A designed minibinder against a viral tail protein, followed edit by edit

The surface that the binder covers on its target, a tail protein from a viral metagenome, joins an exposed strand edge near the start of the chain to a neighbouring loop rich in backbone polar groups, with a few charged and aromatic residues around them. The binder is a minibinder of 73 residues. Structures and outcomes alike are computed here, and no affinity has been measured, so whether any of these designs really binds is unknown.

Target sequence: MPTSTIRIFKNKQVGKNASITPGTPVYLGKVGPDARFWMDASWAGSGAIKIVQRICDTPEGTYYQPSTAVATTIVASMAAGRNRFSASLVGSEWFKPRVVEKNIATGTIDLTMIIRY

Starting binder sequence: DELLRVLKRLGVRVRREGDNWVLTLPAKASERELAEFQRAVHDKVAQTADFIVDYRPEGLVITAPARAIPELN

Computed backbone of the complex, before any changes:
Amino acid sequence: MPTSTIRIFKNKQVGKNASITPGTPVYLGKVGPDARFWMDASWAGSGAIKIVQRICDTPEGTYYQPSTAVATTIVASMAAGRNRFSASLVGSEWFKPRVVEKNIATGTIDLTMIIRY
Amino acid sequence: DELLRVLKRLGVRVRREGDNWVLTLPAKASERELAEFQRAVHDKVAQTADFIVDYRPEGLVITAPARAIPELN
Repeated sequence: MPTSTIRIFKNKQVGKNASITPGTPVYLGKVGPDARFWMDASWAGSGAIKIVQRICDTPEGTYYQPSTAVATTIVASMAAGRNRFSASLVGSEWFKPRVVEKNIATGTIDLTMIIRY
Repeated sequence: DELLRVLKRLGVRVRREGDNWVLTLPAKASERELAEFQRAVHDKVAQTADFIVDYRPEGLVITAPARAIPELN
């Protein structure tokens, strides 16, 4: 089964109590019912980070966090290190994650999304 | 062939690296152009081969096996 690897952030700084999101949205495509999603995150900072999903039906639209029973949080809290998280995404073609630093210190993130079709 | 037509219209730089095509849409591209590029390459490649999308300073770069896009040979 083919995979897509989308390198969203490489060595990107996140300031103390700040958040970042990519300028270019991630295209999820029209995936079948068997598609699987992961986020591979590597965080170097003394604080923890949170990663949430934001979606839009168009690439140029205003991205928003889903507010229904579908979980909007991909990573609730992650300390320094590397982890891979399965993603529960609301069905949309366009996606922009937001990485939030939780009030401790500036750090650096690598973020990769993996889609298996 | 829709992919070739889209790549030419958008000004995508095409480069061969070993067994891969490296496709670069310049950083100045609009969000509509970025969307068109990603969709066109994804729709061609995603069912048959692994590929990589990189957000780089020079632009959005997609690397795919050359066999997945034979039209570029």

On the target, the strand edge runs from T3 to I8 and the loop from P22 to V31, with P59, E60, E93, W94 and Y117 close by. The starting binder meets this surface with two elements. Its helix 2, from E31 to Q47, lies over the loop and the scattered side chains, while its strand 3, from I52 to R56, pairs with the target's strand edge through backbone hydrogen bonds. The loop between them, at D50 and F51, reaches T3, S4 and T5. In each round, edits are made to the best design so far, called the reference, and the result is compared with it.

The first round makes the edits H42N, I52Q and D54V. In the reference, H42 packs against Y27 and Y117 of the target and hydrogen-bonds to Y117, I52 packs against R7, and D54 forms a salt bridge with R7. Under H42N/I52Q/D54V, binding to the target is predicted to be worse, and the reference stands. The model gives no dependable placement for the new side chains, so their contacts cannot be read. One likely factor is charge, since valine cannot answer R7 as aspartate does.

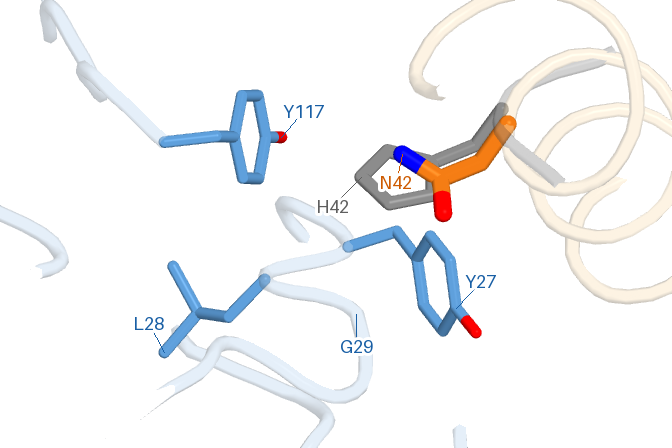
Close-up of H42N, laid onto the earlier design's pose, with target residues Y27, L28, G29 and Y117. Each close-up shows one of several predicted models, with close polar atoms joined by dashes; only those that persist from model to model count as bonds in the text.

The second round combines L34F, Q38M and D54G. L34 packs against T24 of the target, Q38 lies on Y27 and hydrogen-bonds through its side chain to the backbone of P25, and D54 again pairs with R7. L34F/Q38M/D54G, applied to this binder, is predicted to yield a looser binder of the target, and the reference is kept. Here too the modelled pose is too uncertain to list new contacts. Methionine cannot replace glutamine's hydrogen bond and glycine has no charge for R7, which may both contribute.

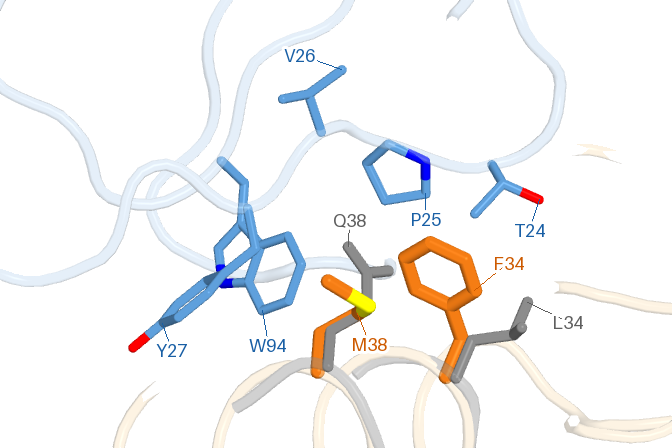
Close-up of L34F and Q38M, laid onto the earlier design's pose, with target residues T24, P25, V26, Y27 and W94.

The third round pairs P26S with Y55F. P26 has no steady contact with the target. Y55 packs against I6, P22 and T24, and its side chain hydrogen-bonds to the backbone of T24, P25 and V26. The predicted binding call for P26S/Y55F against the target is a large gain, and both edits carry forward. F55 gives up the side-chain hydrogen bonds but now also packs against I8, P25 and V26, and its backbone bonds to that of R7. S26 remains without steady contact. A plausible reason is that a fully nonpolar ring suits this greasy patch, though the two edits are not separated.

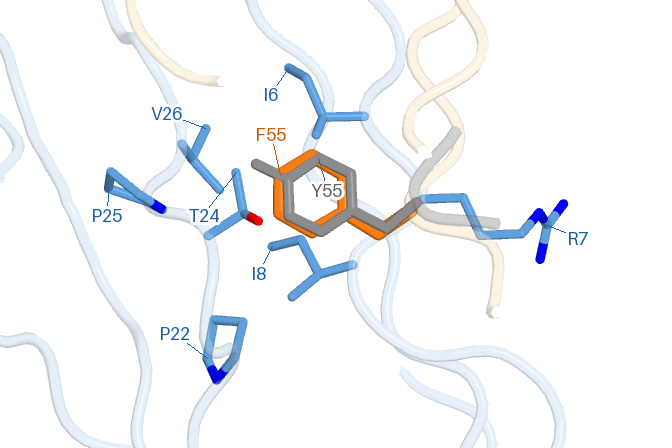
Close-up of Y55F with target residues I6, R7, I8, P22, T24, P25 and V26.

The fourth round makes E31I and D50S. In the new reference, E31 forms a salt bridge with K96 of the target, and the side chain of D50 hydrogen-bonds to the backbone of T3. If E31I/D50S is made, the binder is predicted to bind the target far better, so both edits join the reference. I31 packs against P25, P59 and E60, while S50 keeps the bond to the T3 backbone and adds one to the T3 side chain. The exchange at 31 loses a salt bridge but also removes a negative charge from the neighbourhood of E60, which may help. The share of each edit is unknown.

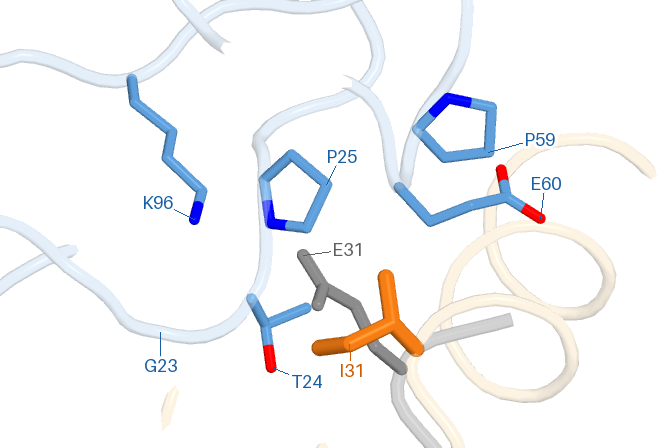
Close-up of E31I with target residues G23, T24, P25, P59, E60 and K96.

The fifth round brings S50G, F51I and L60V. S50 has the T3 contacts just described, F51 packs against S4 and pairs through its backbone with T3 and T5, and L60 only grazes T24. Under S50G/F51I/L60V, binding to the target is predicted to be better, and all three edits are kept. G50 retains only marginal contact, and I51 holds S4 and T5 through its backbone. On the helix, D43 now packs against Y27, and Q47 packs against Y117 and bonds to the backbone of K30. The gain may reflect this better use of the helix, but the contacts do not settle which edit brings it.

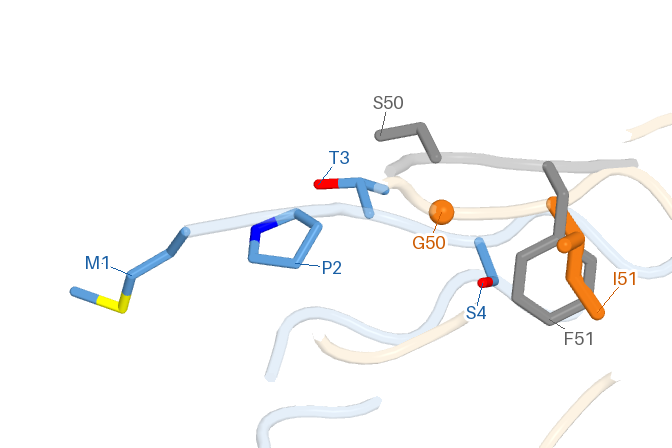
Close-up of S50G and F51I with target residues M1, P2, T3 and S4.

The sixth round tests Q47K, V53M and F55W. Q47 touches K30 and Y117 as above, V53 pairs with T5 and R7 through its backbone and packs against I6, and F55 lies among I6, I8, T24, P25 and V26. Q47K/V53M/F55W, applied to this binder, is predicted to yield a looser binder, and the reference is unchanged. K47 and M53 keep the contacts of the residues they replace. W55 keeps only I6 and T24 and loses the backbone bond to R7. The larger indole probably fits this patch less well than phenylalanine.

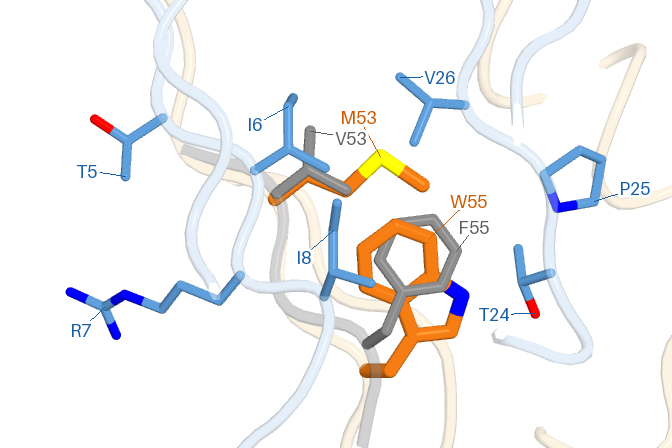
Close-up of V53M and F55W with target residues T5, I6, R7, I8, T24, P25 and V26.

The seventh round makes H42W and G50T. H42 packs against Y27 and hydrogen-bonds to Y117, and G50 lies near P2, T3 and S4 with little contact. The predicted binding call for H42W/G50T against the target is a large loss, and neither edit is retained. Yet W42 keeps the bond to Y117 and adds packing against G29, K30 and Y117, while T50 packs against T3. Elsewhere D43 leaves Y27, A46 leaves Y117 and Q47 loses its bond to K30. Tryptophan's bulk may disturb these neighbours, but the local contacts alone do not explain the result.

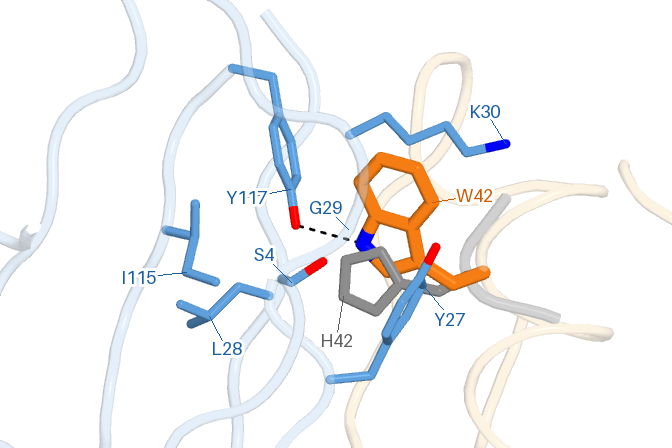
Close-up of H42W with target residues S4, Y27, L28, G29, K30, I115 and Y117.

The eighth round joins Q38R to A46L. Q38 packs against Y27, and its side chain hydrogen-bonds to the backbone of P25 and Y27. A46 packs against Y117. If Q38R/A46L is made, the binder is predicted to bind the target worse, and the reference remains. R38 still covers Y27 but loses both hydrogen bonds, and L46 still touches Y117. H42 also loses its hydrogen bond to Y117. The missing polar contacts are the likeliest reason.

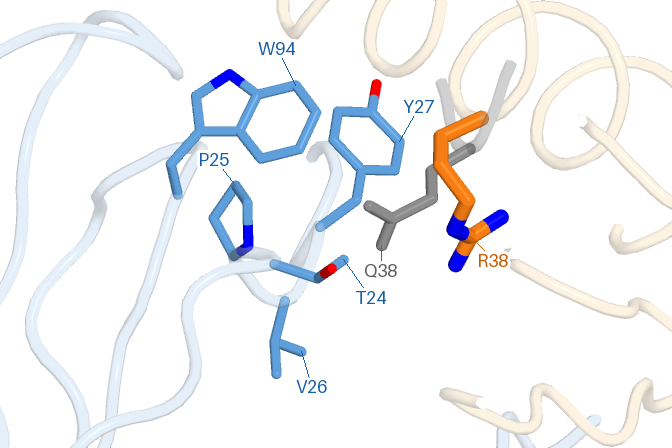
Close-up of Q38R with target residues T24, P25, V26, Y27 and W94.

The ninth round returns to position 38 with Q38I, alongside Q47D. The two glutamines hydrogen-bond to the target's loop backbone, Q38 at P25 and Y27 and Q47 at K30. Under Q38I/Q47D, binding to the target is predicted to be far worse, and both edits are dropped. I38 packs against Y27 without any hydrogen bond, and D47 comes only slightly near P2. Isoleucine has no polar group to offer and the shorter aspartate does not reach K30, so the loop backbone probably goes unsatisfied.

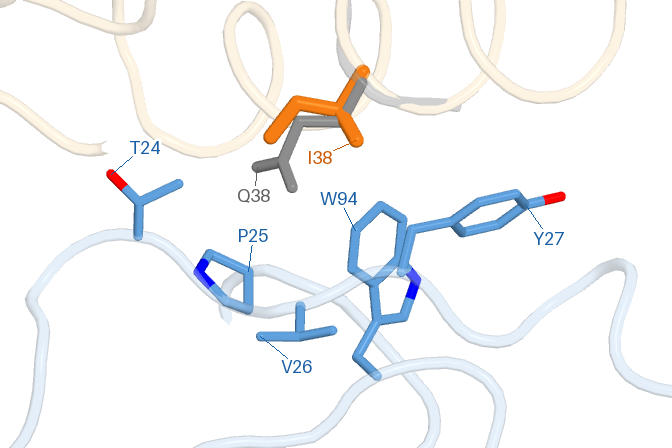
Close-up of Q38I with target residues T24, P25, V26, Y27 and W94.

The tenth round makes H42F and D43L. H42 sits on Y27 and bonds to Y117, while D43 hydrogen-bonds to Y27 and forms a salt bridge with K30. H42F/D43L, applied to this binder, is predicted to yield a binder about equivalent to the reference, which is therefore left as it is. F42 spreads over Y27, K30, V31 and Y117, and L43 packs against K30. The added nonpolar contact seems to offset the lost polar contacts, so far as a joint edit can show.

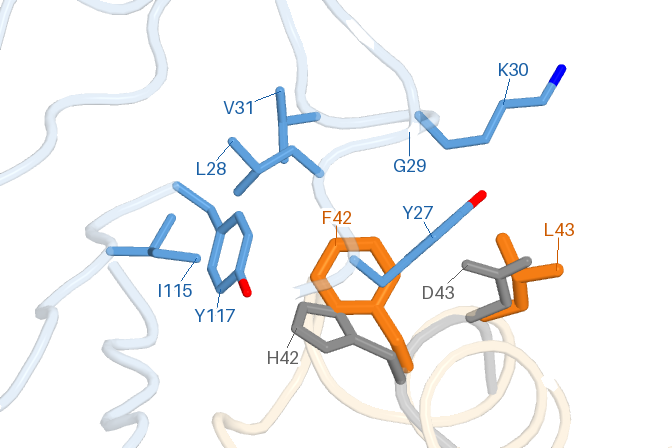
Close-up of H42F and D43L with target residues Y27, L28, G29, K30, V31, I115 and Y117.

The eleventh round combines A46S and I51Y. A46 packs against Y117, and I51 uses its backbone to bond with S4 and T5. The predicted binding call for A46S/I51Y against the target is a loss, and the reference holds. S46 still packs against Y117. Y51 packs against S4 and keeps the T5 pairing but not the backbone bond to S4, while D43 loses Y27 and Q47 loses its bond to K30. The bulkier tyrosine may shift the loop at the helix's expense.

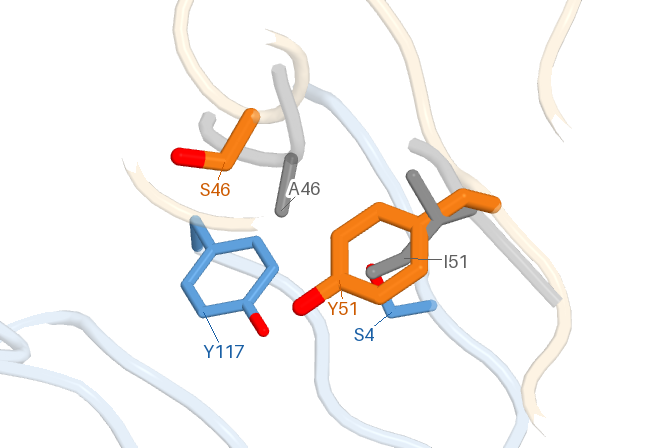
Close-up of A46S and I51Y with target residues S4 and Y117.

The twelfth round keeps I51Y but pairs it with A46G. The residues replaced are the same, A46 against Y117 and I51 along S4 and T5. If A46G/I51Y is made, the binder is predicted to bind the target far worse, and the reference does not change. Y51 holds both backbone partners and packs against S4, but G46 makes only faint contact with Y117, and D43 again loses Y27. Set beside the previous round, this suggests that a small side chain at 46 is worth more than none. Glycine also tends to loosen a helix.

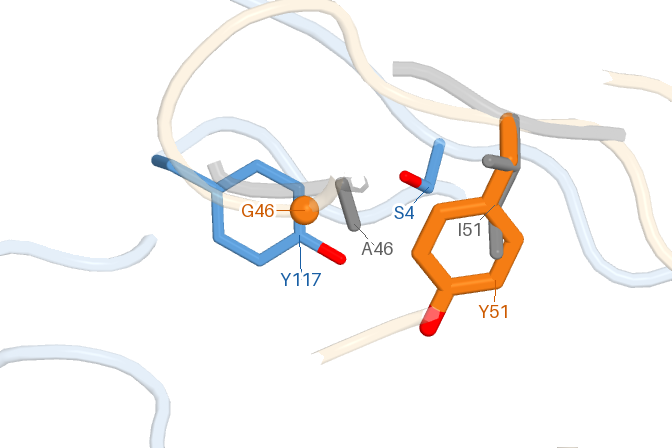
Close-up of A46G and I51Y with target residues S4 and Y117.

The thirteenth round makes R39V and G50T. R39 packs against Y27 and forms a salt bridge with E93, while G50 has little contact. Under R39V/G50T, binding to the target is predicted to be worse, and the reference is retained. V39 packs against Y27 and W94, and T50 packs against T3 and hydrogen-bonds to it. D43 and A46 lose their packing against Y27 and Y117. Valine leaves E93 without its charged partner, a probable part of the cost.

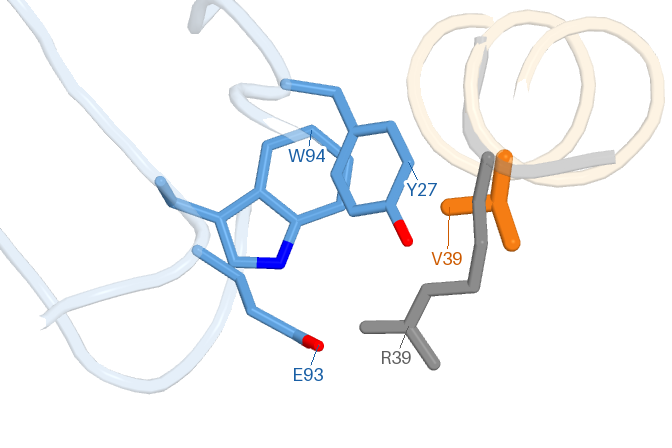
Close-up of R39V with target residues Y27, E93 and W94.

The fourteenth round changes three contact residues, with Q38Y, V53F and F55V. Q38 bonds to the backbone of P25 and Y27, V53 packs against I6, and F55 fills the patch from I6 to V26. Q38Y/V53F/F55V, applied to this binder, is predicted to yield a looser binder of the target, and the reference stays. Y38 keeps the bond to Y27 but not to P25, F53 adds T24 to its packing, and V55 touches T24 alone. Valine is probably too small to fill the space that phenylalanine covers.

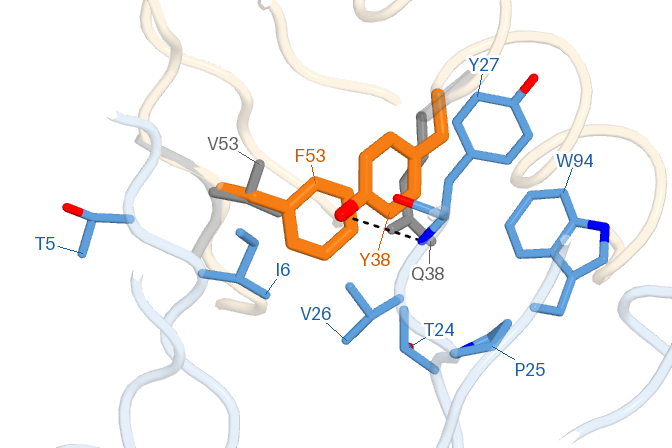
Close-up of Q38Y and V53F with target residues T5, I6, T24, P25, V26, Y27 and W94.

The fifteenth round makes R39N and I51K. R39 pairs with E93, and I51 bonds through its backbone to S4 and T5. The predicted binding call for R39N/I51K against the target is a large loss, so neither edit enters the reference. The pose is too uncertain to describe new contacts. Asparagine carries no charge to meet E93, which may account for some of the loss.

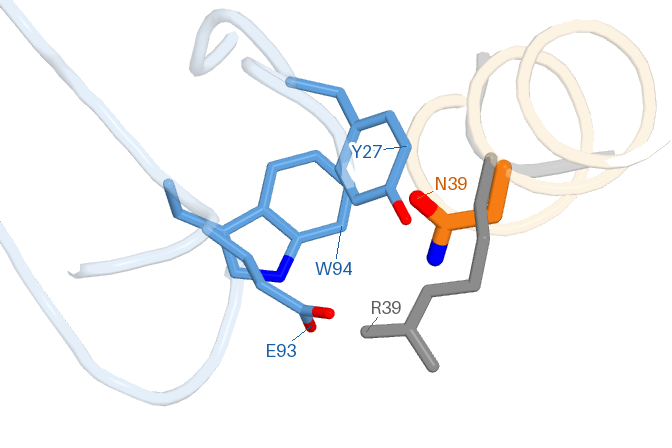
Close-up of R39N, laid onto the earlier design's pose, with target residues Y27, E93 and W94.

The sixteenth round makes H42Y, Q47Y and T48L. H42 and Q47 make their usual contacts with Y27, K30 and Y117, and T48 only skirts P2. If H42Y/Q47Y/T48L is made, the binder is predicted to bind the target worse, and the reference is not replaced. Y42 packs against Y27 but loses the bond to Y117, Y47 has no steady contact, and L48 packs against Y117. The new packing probably does not repay the lost hydrogen bonds.

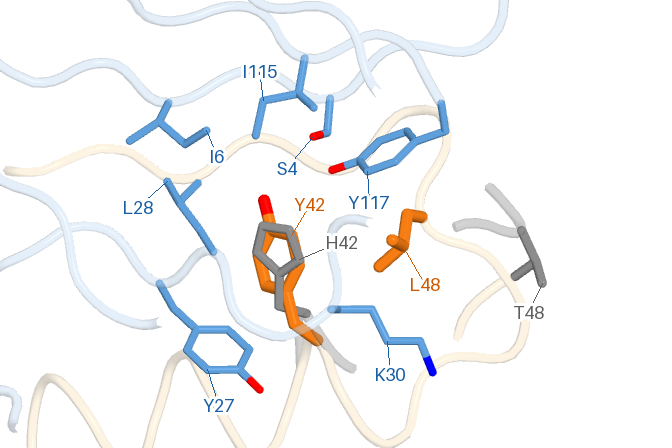
Close-up of H42Y and T48L with target residues S4, I6, Y27, L28, K30, I115 and Y117.

The best design overall is thus the reference set in the fifth round, which carries P26S, E31I, D50G, F51I, Y55F and L60V and is predicted to bind far better than the starting binder.

Final binder sequence: DELLRVLKRLGVRVRREGDNWVLTLSAKASIRELAEFQRAVHDKVAQTAGIIVDFRPEGVVITAPARAIPELN

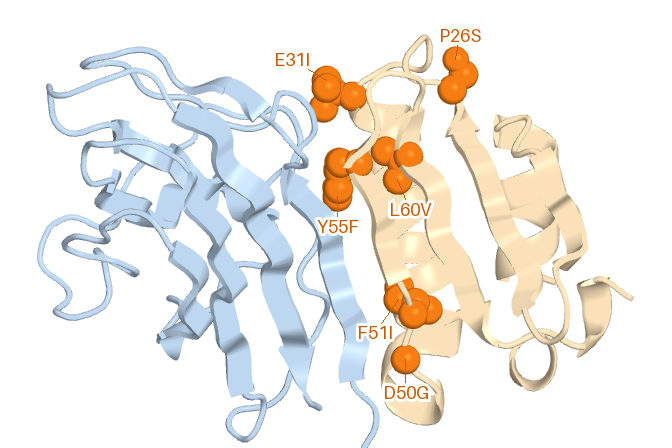
The whole final complex, with the target pale blue, the binder pale orange and the side chains that differ from the start shown as orange spheres.

Taken together, the predictions favor a binder that treats the two parts of this surface differently. Against the strand edge and the greasy patch beside it, they favor backbone pairing at 51 and 53 and a phenylalanine at 55, where tyrosine, tryptophan and valine all belong to weaker designs. D54 is best left to pair with R7. Along the helix, they favor a nonpolar residue at 31 near P59 and E60, glutamine at 38 and 47 to reach the loop backbone, arginine at 39 for E93, and a small residue, best alanine, at 46 beside Y117. Position 42 should cover Y27. Histidine does so while bonding to Y117, and phenylalanine holds level when paired with D43L, whereas asparagine, tryptophan and tyrosine appear only in losing sets. In the connecting loop, glycine at 50 and isoleucine at 51 are favored over threonine and over tyrosine or lysine. What to avoid is losing the polar and charged partners of the helix, or adding bulk merely because it brings more contacts. Most edits were made in company, so these preferences describe combinations more surely than single residues.